Researcher: What surface does this nanobody cover on its target, a bacterial dinitrogenase iron-molybdenum cofactor biosynthesis domain-containing protein?

Target: MKIAVPVKEKSLTSEVDDRFARAAFIAIYDIENETVEFLENEAIQAHGAGPKMVEALSKKGTNILIAKSVGQNAFTAINQTGIKVYLAKDGTAEENIKSVIEGTATELKEPRPSSH

Starting nanobody: EVQLVESGGGLVQTGGSLRLSCTASGSITRFYFIGWYRQVPGTQYELVAGIYRNGALTYEDSVKGRFTISRDNAKNTLYLQMNSLKPEDTGMYYCAGLIIGDFEMSWGQGTQVTVSS

Predicted starting complex, target first:
Amino acid sequence: MKIAVPVKEKSLTSEVDDRFARAAFIAIYDIENETVEFLENEAIQAHGAGPKMVEALSKKGTNILIAKSVGQNAFTAINQTGIKVYLAKDGTAEENIKSVIEGTATELKEPRPSSH
Amino acid sequence: EVQLVESGGGLVQTGGSLRLSCTASGSITRFYFIGWYRQVPGTQYELVAGIYRNGALTYEDSVKGRFTISRDNAKNTLYLQMNSLKPEDTGMYYCAGLIIGDFEMSWGQGTQVTVSS
């Protein structure tokens, strides 16, 4: 199982980025191998970045996305790929990954636009 | 597919002890994370205690020092030793965990714990 988390820095101790599609990095944690890969978001300022990011995550075999917000277009793309979305809490990527593994995170079942 | 079966619940007085058991139908080492959850009717599930595959432990703050989680891999059994029980510990206790390779947790049916004043 692979869990994706938008992050401000290339580390699992980084804070979760508020913006899924505009985050500089996405951490992809592999539970079985206990390894992490970081995806750099080169389209951070582009319109339509959400669906493009979802496609990139799907190509990496991502099963779960942890995010504070997901726009409507990105959420539509997520539903088409079968990626599940969990609502991120304030804190680190590692803390949020643990909450999903432990079953204490809340699944996001509809879009949650960013306040900005 | 792994099934989880809880036992050891019951009625106990404040200050008493109970030991919960959860037996897996297959190898318990297949769980990346396995733990005990409790629910009071009308509330969300609360993680009480859990064990990661690598042996790392987690406890809910209100049970630290009173409850002890342990695992016997040879018997495919997870235990929760509950000491110094309080009325607030009353609830349905579930064994649940995430199997390596699965996308959703596997849940037992639950065992009732009732702590009387």
């Amino acid at each position: 199982m692979k869990i994706a988390v938008p992050v401000k820095e290339k580390s699992l101790t980084s804070e979760v980025d508020d913006r899924f599609a505009r985050a500089a990095f996405i951490a992809i944690y592999d539970i079985e191998n206990e390894t992490v890969e970081f995806l750099e978001n080169e389209a951070i300022q582009a319109h339509g970045a959400g669906p493009k990011m979802v496609e990139a995550l799907s190509k990496k075999g991502t099963n779960i996305l942890i995010a504070k917000s997901v726009g409507q277009n990105a959420f539509t793309a997520i539903n088409q790929t079968g990626i599940k979305v969990y609502l991120a809490k304030d804190g680190t990527a590692e803390e949020n990954i643990k909450s999903v593994i432990e079953g204490t995170a809340t699944e996001l079942k509809e879009p949650r636009p960013s306040s900005h | 597919e792994v099934q989880l079966v809880e036992s050891g619940g019951g009625l106990v007085q404040t200050g008493g002890s109970l030991r919960l058991s959860c037996t897996a139908s297959g190898s318990i080492t297949r769980f990346y994370f396995i733990g005990w959850y409790r629910q009071v009717p009308g509330t969300q599930y609360e993680l009480v205690a859990g064990i990661y595959r690598n042996g790392a432990l987690t406890y809910e703050d209100s049970v630290k020092g009173r409850f002890t989680i342990s695992r016997d891999n040879a018997k495919n059994t997870l235990y929760l030793q509950m000491n110094s029980l309080k009325p607030e510990d009353t609830g349905m206790y579930y064994c649940a965990g995430l199997i390596i390779g699965d996308f959703e947790m596997s849940w037992g049916q639950g065992t009732q714990v009732t702590v009387s004043s």

Modeller: It covers a helix end carrying Ile101 and Glu102, plus nearby loops and strands carrying Met1, Ile31, Glu32, Glu34, Asn63 and Lys84. All structures and binding effects here are computed, not measured. Numbering is sequential along each chain. Swapped residues are the binder's, and their partners are the target's.

Researcher: In CDR3, Gly101 has no steady contact and Phe103 rests on target Met1 and Asn63. Are Gly101Ala and Phe103Val likely to strengthen binding?

Modeller: No, the prediction is neutral, so the start remains the incumbent. Ala101 finds no steady partner. Val103 adds target Lys84, perhaps offsetting a lost hydrogen bond between binder Tyr32 and target Tyr29.

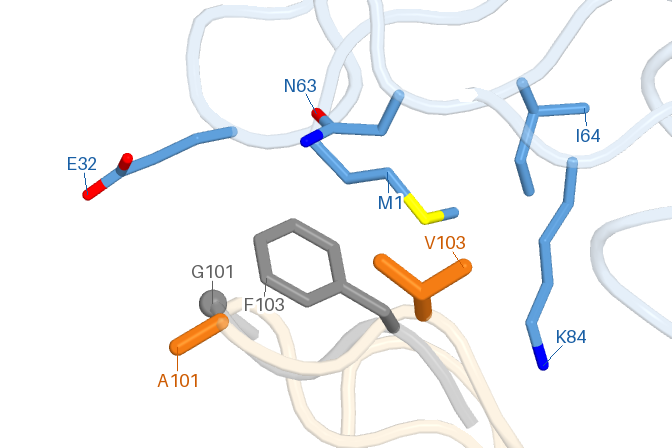
Phe103Val and Gly101Ala near target Met1, Asn63 and Lys84, with old side chains gray, new ones orange and target residues blue. The close-ups each come from a single predicted structure, whose polar contacts are dashed; a bond that most other predictions lack is treated as absent in the text.

Researcher: CDR2's Tyr52 packs against and hydrogen-bonds to target Glu102. Assume Tyr52Ser and Phe103Tyr are introduced. Does binding drop?

Modeller: Yes, it is predicted to drop sharply, with no reliable placement of the binder. Serine is probably too short to replace the tyrosine, though either swap could be responsible.

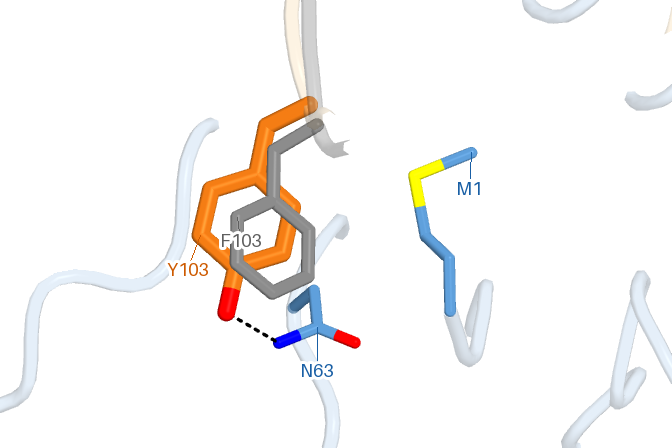
Phe103Tyr beside target Met1 and Asn63.

Researcher: CDR1's Phe33 lies on target Ile101 and Glu102, which CDR3's Met105 only grazes. Should Phe33Leu with Met105Lys be avoided?

Modeller: Yes, predicted binding falls. Both keep their partners, but binder Tyr32 loses its hydrogen bond, Arg53 its salt bridge and Leu98 its packing. Leucine may seat the helix less well than a flat ring.

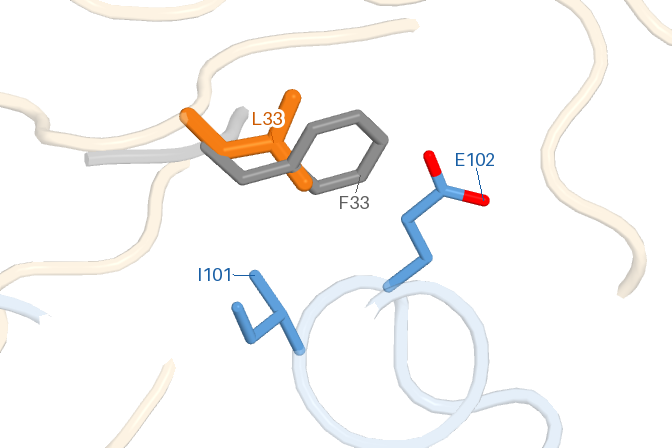
Phe33Leu against target Ile101 and Glu102.

Researcher: CDR2's Arg53 bonds to target Glu32's backbone and forms a salt bridge with Glu34. What happens with Phe33Trp and Arg53Asn?

Modeller: Predicted binding decreases greatly, and the pose becomes uncertain. Tryptophan may crowd the helix, while asparagine lacks arginine's charge and reach.

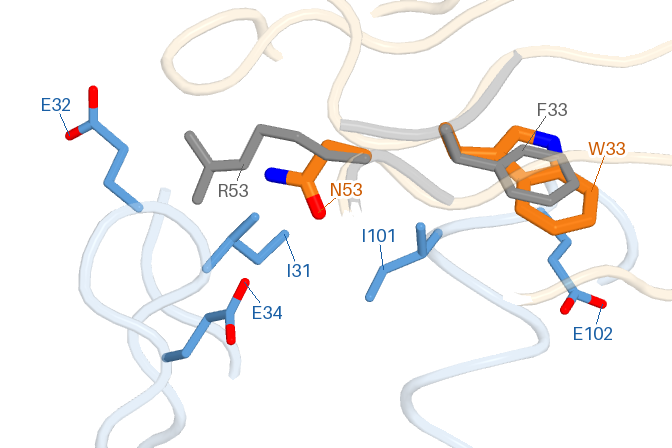
Phe33Trp and Arg53Asn, overlaid on the earlier pose, near target Glu32, Glu34, Ile101 and Glu102.

Researcher: CDR3's Leu98, like Phe33, touches target Ile101. Are Phe33Asn and Leu98Trp likely to help?

Modeller: No, they probably weaken binding greatly, and no dependable pose emerges. A polar amide and a bulky ring may both fit poorly around that isoleucine.

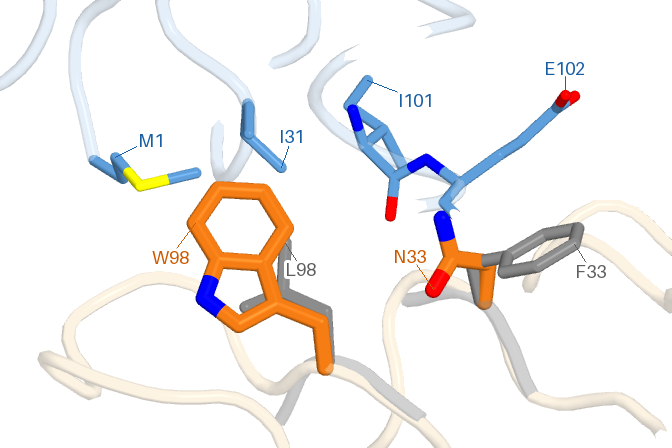
Leu98Trp and Phe33Asn, overlaid on the earlier pose, near target Met1, Ile31, Ile101 and Glu102.

Researcher: Suppose Tyr52Val replaces the partner of target Glu102, alongside Phe103Tyr by Asn63. Does binding drop?

Modeller: Yes, steeply in the prediction, again without a trustworthy pose. Valine cannot make the hydrogen bond, but both Tyr52 candidates so far include Phe103Tyr, so the cause stays unresolved.

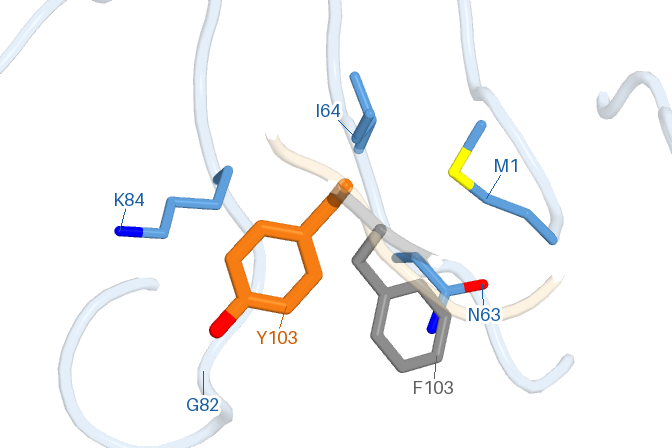
Phe103Tyr near target Met1, Asn63, Ile64 and Lys84.

Researcher: CDR3's Glu104 forms a salt bridge with target Lys84. Should Phe103Met with Glu104Leu be avoided?

Modeller: Not necessarily; predicted binding is about level, and the incumbent stays. Leu104 only brushes Lys84, while Met103 adds packing there. Either that compensates or the bridge contributes little.

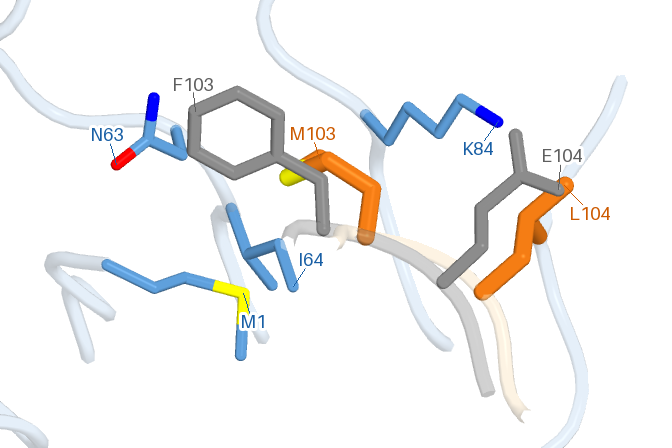
Phe103Met and Glu104Leu near target Met1, Asn63 and Lys84.

Researcher: What happens with Phe33Arg, over target Ile101 and Glu102, plus Gly101Ala at the position lacking steady contact?

Modeller: Expected binding decreases heavily, leaving no credible pose. Gly101Ala appeared in a neutral candidate, so suspicion falls on placing arginine's charge against a hydrophobic side chain.

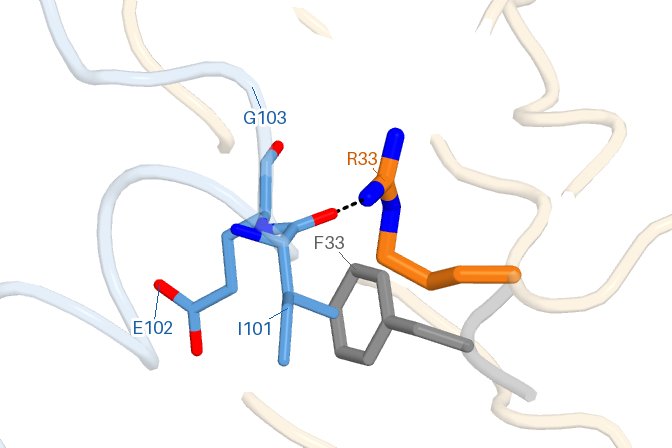
Phe33Arg near target Ile101, Glu102 and Gly103.

Researcher: CDR3's Ile100 leans on target Glu32, and Met105 skims the helix end. Are Ile100Pro and Met105Arg likely to strengthen binding?

Modeller: Yes, likely, and this candidate becomes the incumbent. Pro100 keeps Glu32, and Arg105 hydrogen-bonds to the backbone of target Val100 and Ile101. Arginine suits the exposed carbonyls at a helix end, and proline may stiffen the loop. Together they seem to outweigh losing both Arg53 interactions and Phe103's contact with Met1.

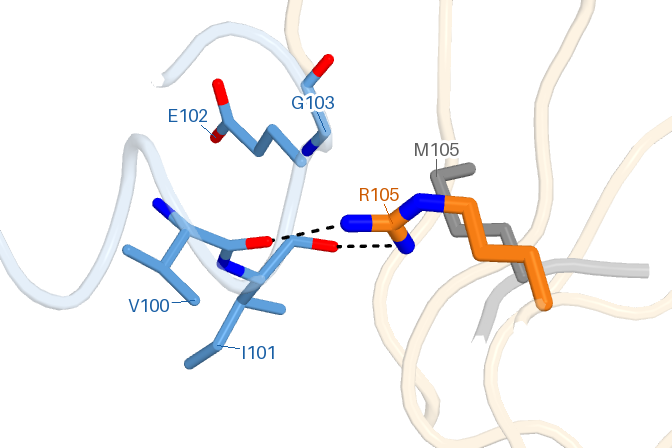
Met105Arg beside target Val100, Ile101, Glu102 and Gly103.

Researcher: Tyr52 now touches target Ile101 as well as Glu102, and Leu98 touches Met1. Assuming Tyr52Ile and Leu98Phe, does binding drop?

Modeller: Yes, a large drop is predicted. Ile52 has no steady contact. Phe98 adds target Ile31 and binder Thr58 hydrogen-bonds to Glu102, but neither apparently replaces the tyrosine.

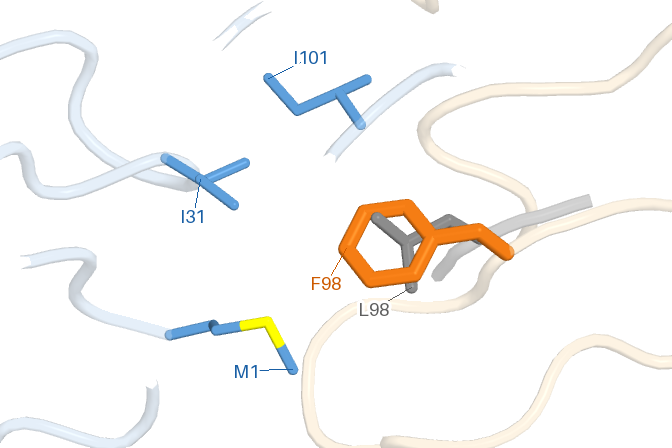
Leu98Phe near target Met1, Ile31 and Ile101.

Researcher: Binder Gly101 now grazes target Met1, and Phe103 sits on Asn63 and Lys84. Should Gly101Glu with Phe103Val be avoided?

Modeller: No, the pair boosts predicted binding and is carried forward. Val103 adds target Met1 and Ile64, while Pro100 gains Ile31 and a backbone hydrogen bond with Met1. The loop may settle closer, despite Glu101 nearing the like-charged target Glu32 and framework Leu47 leaving Glu102. Phe103Val also featured in a neutral candidate, so context seems to matter.

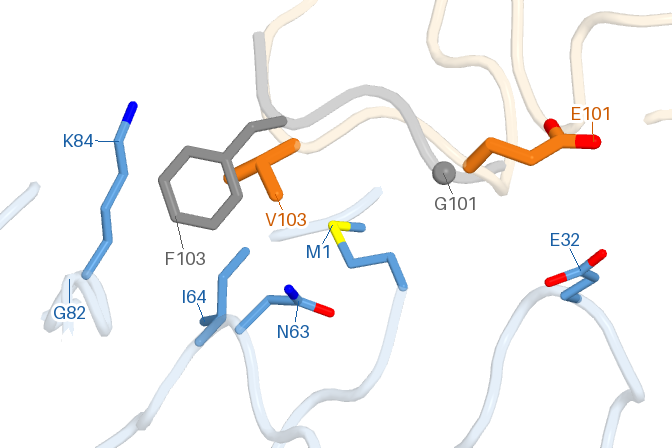
Phe103Val and Gly101Glu near target Met1, Glu32, Asn63, Ile64 and Lys84.

Researcher: Pro100 holds target Met1, Ile31 and Glu32, and Glu104 bridges to Lys84. What happens with Pro100Leu and Glu104Asp?

Modeller: Predicted binding increases, making this the incumbent. Leu100 packs against all three, without the backbone bond, and Asp104 keeps the bridge. Binder Tyr32 loses target Tyr29 and Glu34, but Glu101's unfavorable charge pairing disappears. That relief and leucine's larger hydrophobic surface may explain the gain.

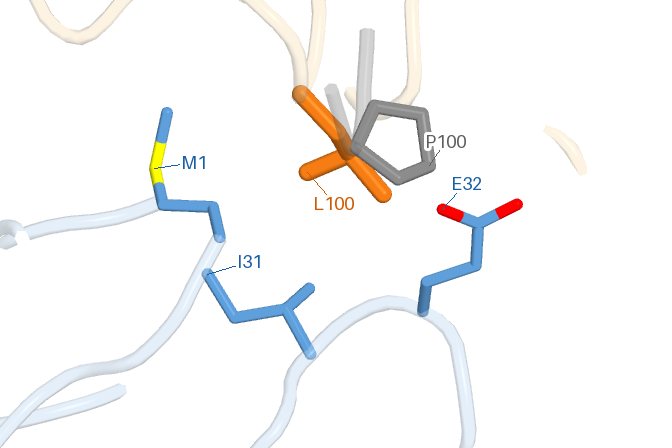
Pro100Leu against target Met1, Ile31 and Glu32.

Researcher: CDR1's Tyr32 covers target Ile31 and Ile101, beside Phe33 on the helix. Are Tyr32Trp and Phe33Lys likely to help?

Modeller: No, binding is probably far weaker, with no convincing pose. Extra bulk and a charge may both disrupt this hydrophobic patch.

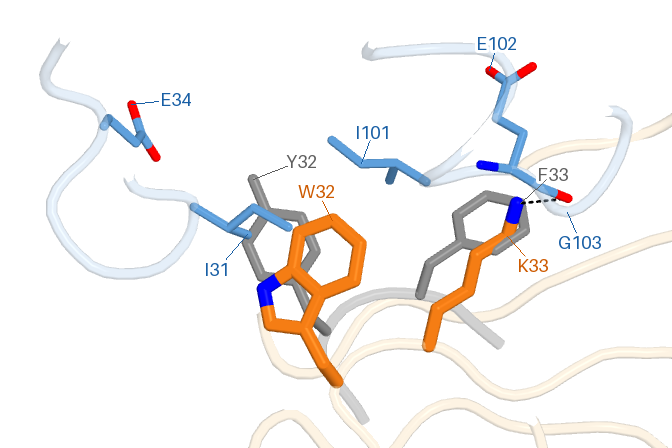
Tyr32Trp and Phe33Lys near target Ile31, Ile101 and Glu102.

Researcher: Leu100 spans target Met1, Ile31 and Glu32; Val103 meets Asn63, Ile64 and Lys84. Assuming Leu100Val and Val103Lys, does binding drop?

Modeller: Yes, markedly in the prediction. Val100 bonds to Met1's backbone but packs only on Glu32. Lys103 bonds to target Gly82's backbone but packs only on Lys84, a like charge. The new bonds apparently cannot repay the lost packing.

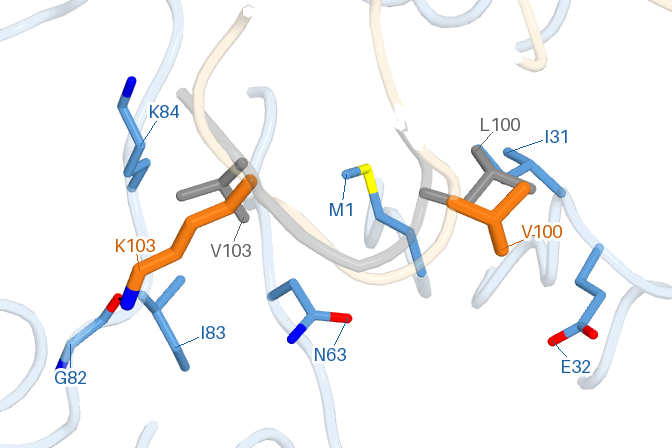
Val103Lys and Leu100Val near target Met1, Glu32, Gly82 and Lys84.

Researcher: Tyr52 grips target Glu102, which CDR2's Thr58 hardly reaches. Should Tyr52Gln with Thr58Ser be avoided?

Modeller: Yes, expected binding declines. Gln52 makes no steady contact, although Ser58 hydrogen-bonds to Glu102, and binder Leu47 and Arg105 gain packing. This suggests tyrosine's ring matters as well as its hydroxyl.

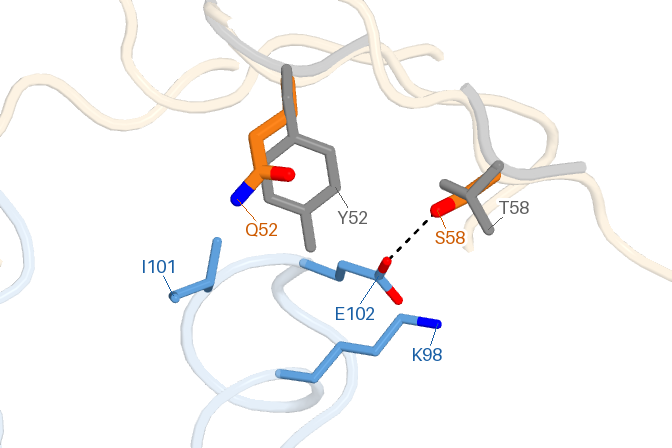
Tyr52Gln and Thr58Ser near target Lys98, Ile101 and Glu102.

Researcher: Tyr32 rests on target Ile31 and Ile101, and CDR3's Asp102 just brushes Met1. What happens with Tyr32Leu and Asp102Glu?

Modeller: Predicted binding decreases greatly. Both keep their partners, and Leu100 loses its packing on Met1. The contacts don't explain so large a fall.

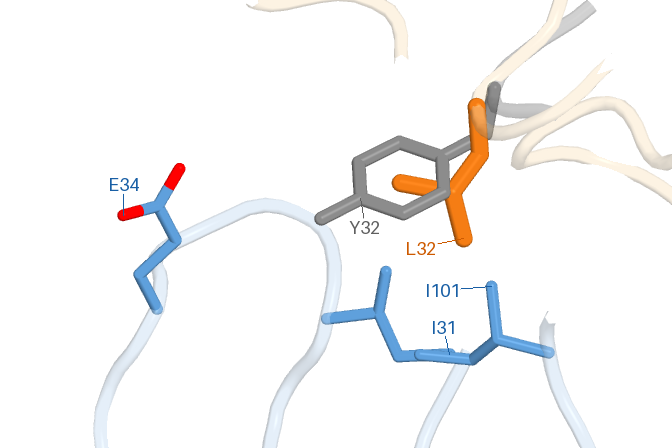
Tyr32Leu near target Ile31, Glu34 and Ile101.

Researcher: Which design is best overall?

Modeller: The incumbent, which differs from the start by Ile100Leu, Gly101Glu, Phe103Val, Glu104Asp and Met105Arg. Its modelled interface is confident, and its predicted binding is far better.

Final nanobody: EVQLVESGGGLVQTGGSLRLSCTASGSITRFYFIGWYRQVPGTQYELVAGIYRNGALTYEDSVKGRFTISRDNAKNTLYLQMNSLKPEDTGMYYCAGLILEDVDRSWGQGTQVTVSS

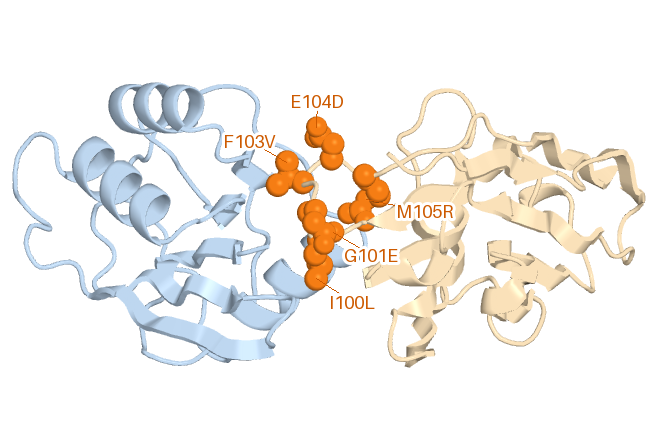
The final complex, with the target pale blue, the binder pale orange and side chains differing from the start as orange spheres.

Researcher: What does this target want from a binder?

Modeller: The predictions favor keeping binder Tyr32, Phe33 and Tyr52 as an aromatic cover over target Ile31, Ile101 and Glu102, with framework Tyr37 bonding to Glu102's backbone. In CDR3 they favor leucines at 98 and 100 against target Met1, a compact hydrophobic side chain at 103 by Ile64, and arginine at 105 for the helix-end backbone. An acid at 104 suits target Lys84 but may be dispensable.

They disfavor replacing those three aromatics, enlarging Leu98, or putting tyrosine or lysine at 103. Since every swap comes paired with another, each single-position preference remains an inference.